Interviewer: An arginine on a helix of the target, a NIF system FeS cluster assembly NifU C-terminal domain-containing protein, meets both chains of our antibody Fv.

The target is: MHEQVQEALNKLRPFLLRDGGDVELVEVNDGIVRLRLLGACGSCPSSMITLKAGIERALVSAVPGVREIEQIV

The starting design is: VH: QVQLVQSGAEVKKPGSSVKVSCKASGYTFTDYNISWVRQAPGQGLEYLGIIRPLIGAANYNEKFKGRVTITADKSTSTAYMELSSLRSEDTAVYYCAREGSLFEADDIGMDVWGQGTMVTVSS VL: DVVMTQSPLSLPVTLGQPASISCRSSQSFNDSNSYALFYWFQQRPGQSPRRLIYKVSDRDSGVPDRFSGSGSGTDFTLKISRVEAEDVGVYYCMQIYGTTATFGQGTKLEIK

Predicted structure:
């Protein structure tokens, strides 16, 4: 599952990089994907809920068994 | 259907500023980004920067050293590019273009372009 | 930073003949951490640019299948299998990498 999640995240990274941000996969455990949002993405609290929801939707759709994501600081 | 409509041509003196508008229609403005590109007469395309209307964040081509400011007004679905301290070398057609975002697109690239705004800088 | 170099810069072609335009990036896109995206644009005389190709080889909606894109690494190519009169204009490659976008110098296609 970790490899499938990393692969799905890599497809999303160009969009995050476009905004001056990035994402780091920390771990995958029991269908929970733990991520660190970097750069502008990690410092944009007004859009953080929406951005997190967008990433979660993409991962749940692309990787069987993913249920939700958690942001790690 | 999807359209970007830009403000009209401008003639400016060196040292002044210009602000070009780009009004979007036919899609949800905050689901996409807007980038700005210019083209001097007889020359190629040059990237200026991008804005994310959803959060109001912009990134710029470093060449312009803080002379360019890109903003967006969500209530009017309009992006703006302001270029200050104008020089004769800034004479160009200025384009806005739509870019995909995480929320709505298969790819990023500039898929829809405005009609262009001619800015002439002369004394 | 990234430099995109097009060749040729001027391309006179006889109607009905093939045309090929090269674009070389100063930075490779072959490693697994490459996040650059590659595009081709057409600008007809007096018009705004129009996207032709995205993701190296995918044609945009309404783009005739006589246009094809290919390439990898640092070398990319746009081909027109049979040039038509409406193909006159300037062609630009572009790459997006992070917060920047870089265009090639343009290739002017003309009918001789």
């Amino acid at each position: 599952m970790h490899e499938q999640v990393q692969e799905a995240l890599n497809k999303l990274r160009p969009f995050l990089l476009r905004d001056g941000g990035d994402v780091e996969l920390v771990e995958v455990n029991d269908g929970i994907v733990r991520l660190r949002l970097l750069g502008a993405c990690g410092s944009c609290p007004s859009s953080m809920i929406t951005l997190k929801a967008g990433i979660e939707r993409a991962l749940v759709s692309a990787v069987p068994g993913v249920r939700e994501i958690e942001q790690i600081v | 259907q999807v359209q970007l409509v830009q403000s009209g041509a401008e003639v400016k003196k060196p040292g002044s500023s210009v602000k070009v508008s780009c009004k979007a229609s036919g899609y949800t403005f905050t689901d996409y980004n807007i980038s700005w590109v210019r083209q001097a007469p007889g020359q190629g395309l040059e990237y200026l920067g991008i804005i994310r209307p959803l959060i109001g964040a912009a990134n710029y081509n470093e060449k312009f050293k803080g002379r360019v400011t890109i903003t967006a007004d969500k209530s009017t679905s309009t992006a703006y590019m302001e270029l200050s301290s104008l020089r004769s070398e800034d004479t160009a057609v200025y384009y806005c273009a739509r870019e995909g975002s995480l929320f709505e697109a298969d790819d990023i690239g500039m898929d829809v372009w405005g009609q262009g705004t001619m800015v002439t800088v002369s004394s | 930073d990234v430099v995109m170099t097009q060749s040729p810069l001027s391309l006179p072609v006889t109607l009905g003949q093939p045309a090929s335009i090269s674009c070389r990036s100063s930075q490779s896109f072959n490693d697994s951490n490459s996040y650059a995206l590659f595009y081709w644009f057409q600008q007809r005389p007096g018009q705004s640019p129009r996207r032709l190709i995205y993701k190296v080889s995918d044609r945009d909606s309404g783009v005739p299948d006589r246009f094809s894109g290919s390439g990898s690494g640092t070398d990319f190519t746009l081909k027109i299998s049979r040039v038509e009169a409406e193909d006159v204009g300037v062609y630009y490659c572009m790459q997006i990498y992070g917060t920047t976008a870089t265009f090639g110098q343009g290739t002017k296609l003309e009918i001789k």

What holds that arginine?

Designer: Every structure and binding outcome here is a computer prediction, not a measurement. Numbering is sequential along each chain, with H: for heavy, L: for light and no prefix for the target. The arginine, R18, forms a salt bridge with H:E99 and hydrogen bonds with H:Y47 and the backbones of L:G98, L:T99 and L:T100. H:I50, H:I108 and L:I96 pack around it. Next door, D19 pairs with H:R52, while CDR-H3 covers a hydrophobic patch including L12, F15 and L51.

Interviewer: H:I55 in CDR-H2 rests on S47, H:G100 in CDR-H3 grazes F15, and L:Y35 in CDR-L1 lies against P14. How do you rate H:I55L, H:G100Y and L:Y35K together for affinity?

Designer: Negative, the prediction says. No reliable pose emerges, so contacts cannot explain the loss.

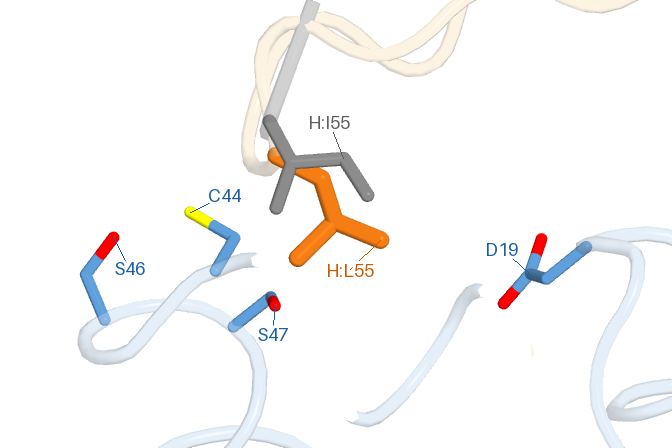
H:I55L near D19, C44, S46 and S47, with the old side chain gray, the new one orange and target residues blue. Each close-up shows one of several predicted models, with close polar atoms joined by dashes; only those that persist from model to model count as bonds in the text.

Interviewer: Will H:R52Q and L:I96D, replacing D19's salt-bridge partner in CDR-H2 and a CDR-L3 contact with R18, let the binder engage more strongly?

Designer: No, it is predicted to engage far less strongly. The pose is uncertain, but glutamine gives up the charge facing D19, and aspartate may be costly to bury, even beside an arginine.

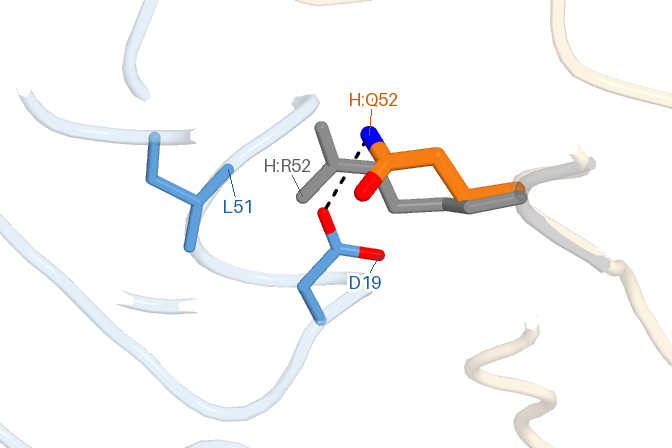
H:R52Q with D19 and L51, the old binder laid onto the new pose.

Interviewer: In CDR-H3, H:E104 has no steady contact, while H:A105 and H:D107 brush F15. Do H:E104D, H:A105E and H:D107P improve complementarity?

Designer: No, predicted binding worsens, with no dependable pose. Charge near F15 or proline's constraint on the loop could be responsible.

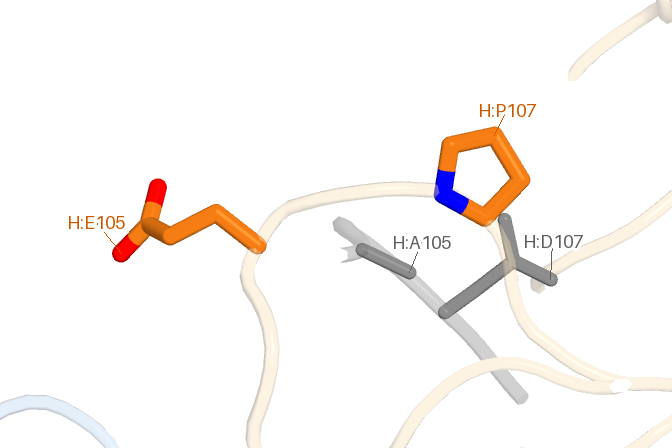
H:A105E and H:D107P, the old binder laid onto the new pose, with no target residue close enough to draw.

Interviewer: H:A105 skims F15, H:D111 has no stable contact, L:Y35 covers P14, and the L:T99 backbone bonds to R18. How do H:A105L, H:D111E, L:Y35S and L:T99A alter the interaction?

Designer: The modelled interaction is greatly diminished, and the pose is unresolved. Alanine can still make a backbone hydrogen bond, so the old contacts offer no clear culprit.

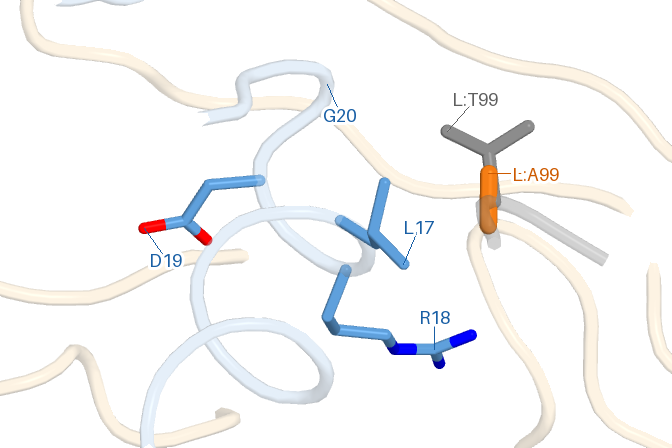
L:T99A with L17, R18, D19 and G20.

Interviewer: Can I order L:Y35S with L:I96T, changing side chains that pack against P14 and R18 respectively, without worrying about losing binding?

Designer: No, binding is expected to drop. There is no trustworthy pose, though smaller, more polar side chains plausibly give up some hydrophobic packing.

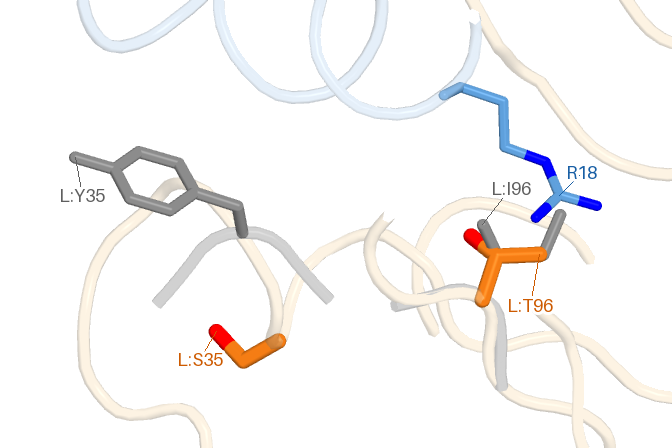
L:Y35S and L:I96T with R18, the old binder laid onto the new pose.

Interviewer: H:S101 and H:A105 lightly touch F15, and the L:T100 backbone bonds to R18. Assume H:S101G, H:A105E and L:T100F are introduced. Is binding predicted to drop?

Designer: Yes, it is predicted to drop, and the placement becomes unclear. H:A105E recurs in a weaker variant, but its companions prevent assigning blame.

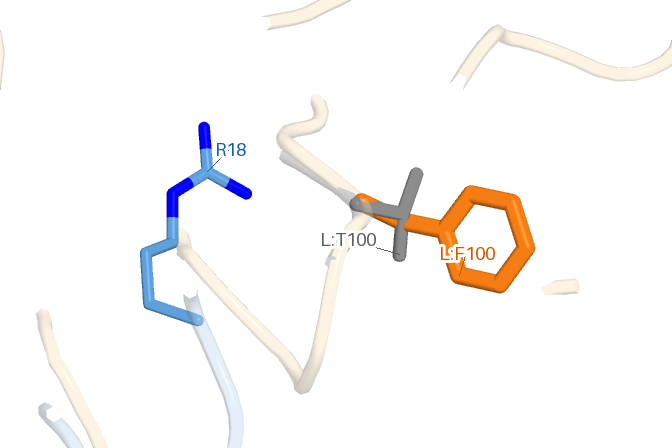
L:T100F with R18.

Interviewer: H:D107 grazes F15 and L:I96 sits against R18. Rate H:D107Y with L:I96L for affinity.

Designer: Strongly negative, by prediction, with no settled pose. Leucine keeps the hydrophobicity but moves the branch point, so shape may matter beside R18. The bulky tyrosine could equally disturb CDR-H3.

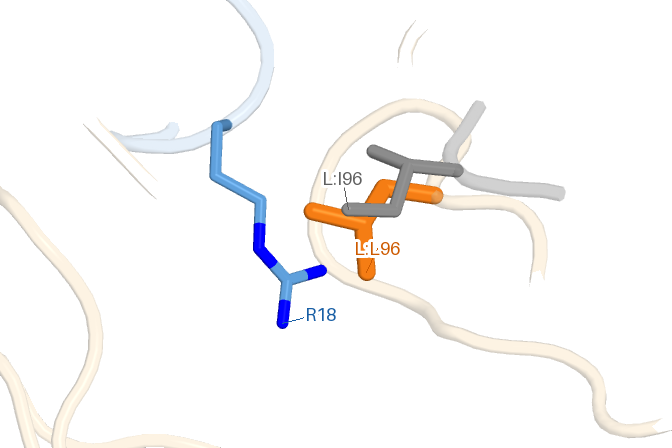
L:I96L with R18.

Interviewer: H:N33 in CDR-H1 just reaches D19, H:I108 packs against P14, F15 and R18, L:F29 has no steady contact, and L:Y35 rests on P14. Will H:N33H, H:I108L, L:F29L and L:Y35G give stronger engagement?

Designer: No, predicted binding is about as strong, so the starting sequence remains the working design. H:H33 hydrogen bonds to D19, H:L108 keeps the same partners, L:L29 stays out of contact, and L:G35 only brushes P14 and L17. The tyrosine ring seems dispensable here, unless the new bond offsets its loss.

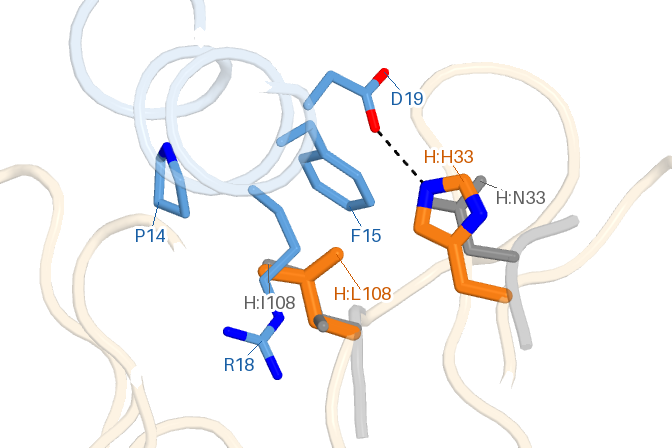
H:I108L and H:N33H with P14, F15, R18 and D19.

Interviewer: H:S101 skims F15, and H:F103 lies across T50, L51 and G54. Do H:S101I and H:F103L improve complementarity?

Designer: No, computed binding worsens. Leucine might cover that helix less well in this version of the loop, but without a reliable pose that is conjecture.

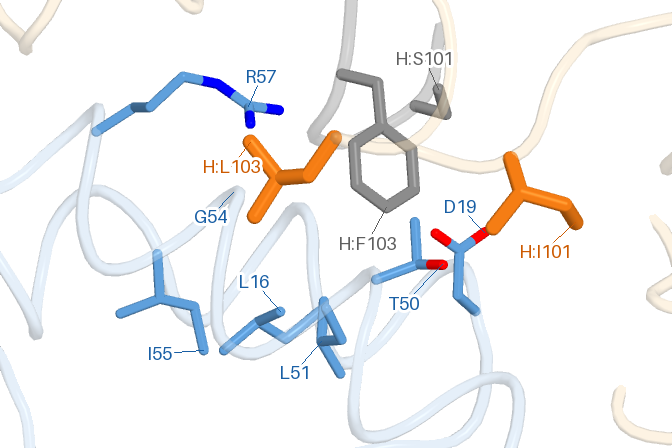
H:F103L and H:S101I with target residues including D19, T50, L51 and G54.

Interviewer: H:E99 in CDR-H3 pairs with R18, and H:S101 grazes F15. State how H:E99Y and H:S101W alter the interaction.

Designer: It is sharply diminished in the prediction, leaving no credible pose. Removing the arginine's countercharge is a likely cause, although the large rings may also crowd the site.

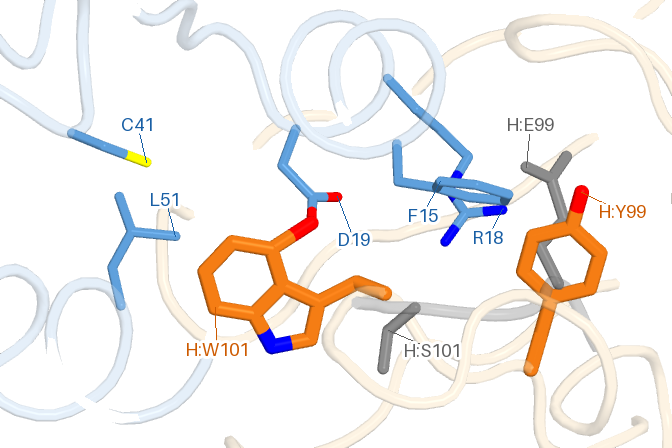
H:S101W and H:E99Y with F15, R18, D19, C41 and L51.

Interviewer: H:L54 in CDR-H2 brushes T50 and H:S101 brushes F15. H:L102 packs against L12 and F15, and H:F103 against T50, L51 and G54. Can I order H:L54N, H:S101R, H:L102F and H:F103P without losing binding?

Designer: Yes, binding is expected to improve, and all four enter the working design. H:F102 spans L12, F15, L51, G54 and I55, H:P103 keeps T50 and G54, and H:N54 grazes S47. H:R101 packs against D19, which gains a hydrogen bond from H:N33. H:R52 trades its salt bridge for a bond to the D19 backbone, and H:I108 leaves P14.

The ring at H:102 probably fills the hydrophobic space between helices, while arginine suits the acidic D19, but no single substitution can take the credit.

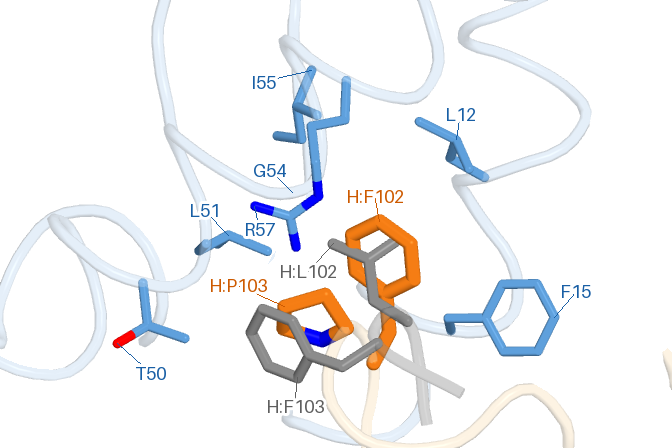
H:L102F and H:F103P with target residues including L12, F15, T50, L51, G54 and I55.

Interviewer: Now H:R101 lies against D19. At R18, L:I96 packs, the L:G98 backbone bonds, and L:A101 makes glancing contact. Assume H:R101H, L:I96T, L:G98D and L:A101V. Is binding predicted to drop?

Designer: Yes, it is predicted to drop steeply. H:H101, L:T96 and L:V101 keep their partners, and L:Y35 picks up K11. However, L:D98 merely brushes L17 and R18, and the backbone bonds from L:98 and L:T100 disappear. Glycine may permit a loop shape that aims those backbone groups at R18.

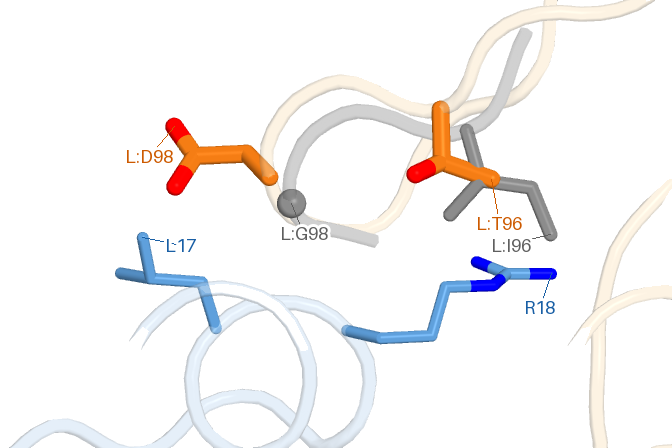
L:G98D and L:I96T with L17 and R18.

Interviewer: H:R52 packs against D19 and bonds to its backbone, L:S32 has no steady contact, L:N33 grazes R13, and L:G98 bonds to R18. Rate H:R52M, L:S32F, L:N33L and L:G98A.

Designer: Strongly negative for predicted affinity. The pose changes: H:M52 lands on A58 and S61, L:F32 lands on I49, and neither L:L33 nor L:A98 holds a contact. I infer that weakening the polar grip on R18 and D19 lets the antibody settle elsewhere.

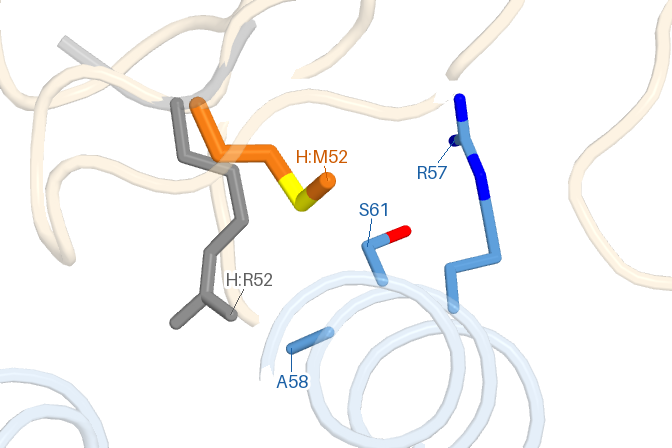
H:R52M with R57, A58 and S61, the old binder laid onto the new pose.

Interviewer: H:R52 holds D19, H:P103 rests on T50 and G54, L:S32 has no stable partner, and the L:T100 backbone bonds to R18. Will H:R52Y, H:P103N, L:S32Q and L:T100W engage the target more strongly?

Designer: No, less strongly, as modelled. H:Y52 packs against R18 and D19 and bonds to the R18 backbone. L:W100 keeps its bond, L:Q32 stays free and L:Y35 gains K11, but H:N103 only skims T50 and G54. Losing that packing, or the positive charge near D19, may outweigh the gains.

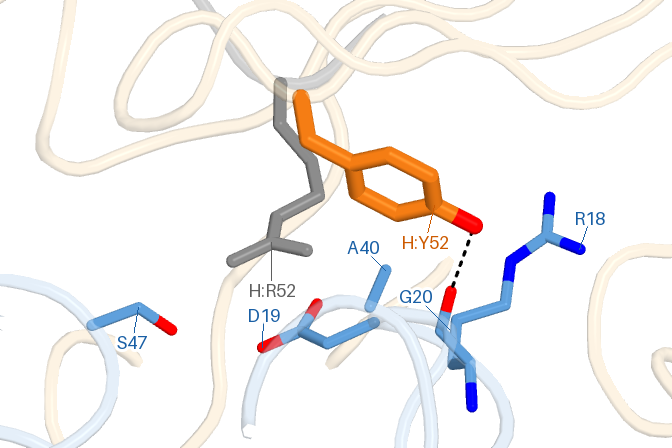
H:R52Y with R18, D19, G20, A40 and S47.

Interviewer: H:A57 in CDR-H2 has no steady contact, H:D106 brushes F15, and H:I108 packs against F15 and R18. How do H:A57S, H:D106E and H:I108V alter the interaction?

Designer: The predicted interaction is enhanced, and the working design takes all three. Their own contacts are unchanged, so they do not explain it directly. Elsewhere, H:S35 gains a hydrogen bond to R18, while H:R52 bonds to the R18 backbone and recovers its D19 salt bridge. Perhaps the smaller valine lets R18 seat better.

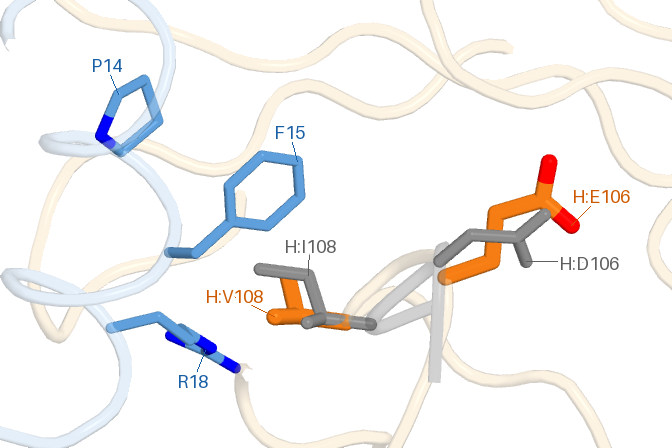
H:I108V and H:D106E with P14, F15 and R18.

Interviewer: In this working design H:I50 only grazes R18, L:Y35 packs and hydrogen bonds with R13, and the L:T99 and L:T100 backbones bond to R18. Can I order H:I50W, L:Y35S, L:T99D and L:T100Y without worry?

Designer: No, expect a drop in predicted binding. H:W50 packs against R18 and L:Y97 against L17, but L:S35 only brushes P14, and R18 loses its bonds to L:99, L:100 and H:S35. Added bulk may push the arginine away from its polar partners.

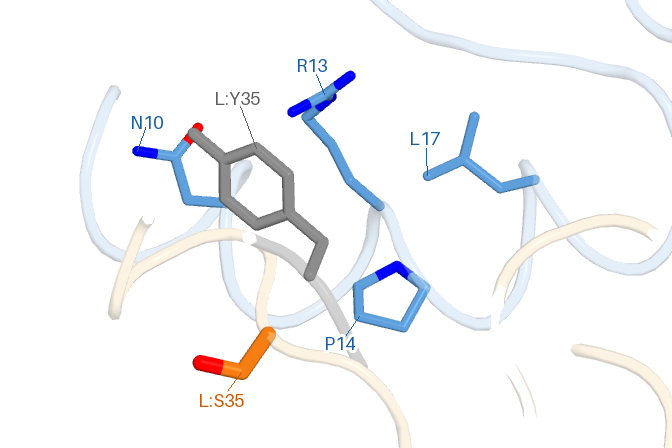
L:Y35S with N10, R13, P14 and L17.

Interviewer: H:G100 now has no steady contact, and H:E104 just reaches T50. Do H:G100P and H:E104W improve complementarity?

Designer: Yes, computed binding improves, and both join the working design. H:W104 packs against T50 and H:E106 against F15, although H:R101 loses its packing on D19 and L:Y35 releases R13. H:P100 makes no steady contact. Tryptophan may bury more surface and proline may stiffen the loop, but their effects cannot be separated.

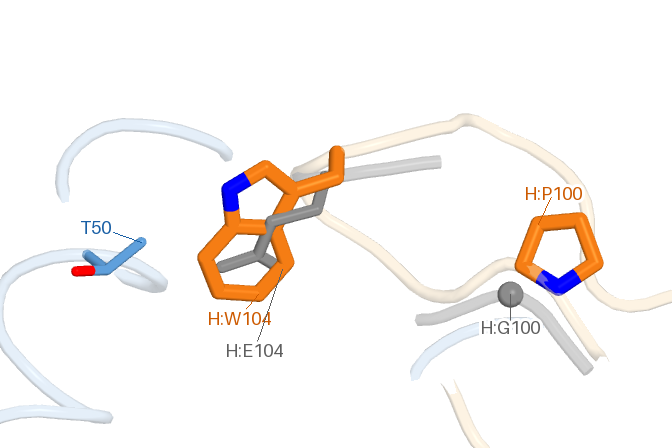
H:E104W and H:G100P with T50.

Interviewer: H:I50 now packs against R18, and H:V108 against F15 and R18. Assume H:I50A and H:V108F are introduced. Is binding predicted to drop?

Designer: Yes, it is predicted to fall a long way, with no convincing pose. Shrinking one wall of the arginine's pocket while enlarging another plausibly spoils its shape.

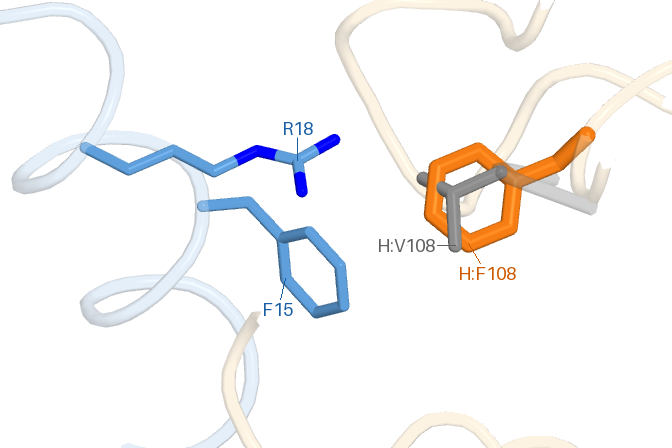
H:V108F with F15 and R18, the old binder laid onto the new pose.

Interviewer: Which design comes out best overall?

Designer: The one carrying H:L54N, H:A57S, H:G100P, H:S101R, H:L102F, H:F103P, H:E104W, H:D106E and H:I108V, with the light chain unchanged. Its predicted binding is far better than the start's, though confidence in the modelled interface is only moderate.

Its sequence is: VH: QVQLVQSGAEVKKPGSSVKVSCKASGYTFTDYNISWVRQAPGQGLEYLGIIRPNIGSANYNEKFKGRVTITADKSTSTAYMELSSLRSEDTAVYYCAREPRFPWAEDVGMDVWGQGTMVTVSS VL: DVVMTQSPLSLPVTLGQPASISCRSSQSFNDSNSYALFYWFQQRPGQSPRRLIYKVSDRDSGVPDRFSGSGSGTDFTLKISRVEAEDVGVYYCMQIYGTTATFGQGTKLEIK

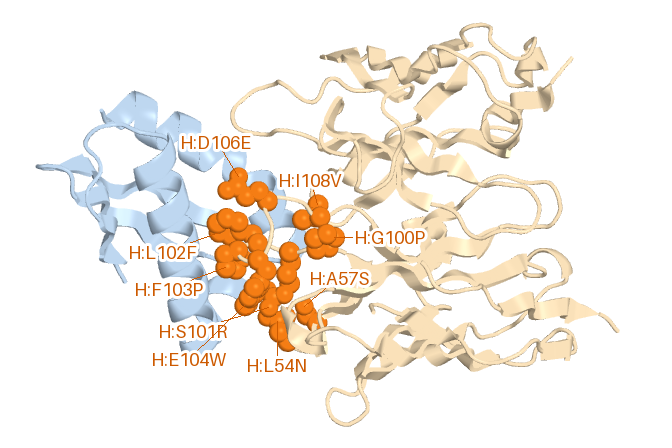
The whole final complex, target pale blue and binder pale orange, with side chains that differ from the start as orange spheres.

Interviewer: So what does this target want from a binder?

Designer: The predictions favor a fitted pocket for R18: an acid at H:99, a hydrogen-bonding tyrosine at H:47, aliphatic walls at H:50, H:108 and L:96, and the backbone of L:98 to L:100, with glycine retained at L:98. For D19, they favor a hydrogen bond from H:33 and arginines at H:52 and H:101, the latter supplying the salt bridge in the final model.

Across the helices, they favor phenylalanine at H:102, reaching L12, F15, L16, L51, G54 and I55, with proline at H:103 and tryptophan at H:104 over T50. H:E106 and L:L37 add packing around F15, while L:Y35 shifts partners and looks less critical.

Because the substitutions come in groups, these preferences are inferences. The predictions argue against removing the charges facing R18 and D19, crowding the pocket walls with large rings, replacing L:I96, or disturbing the CDR-L3 backbone that holds the arginine.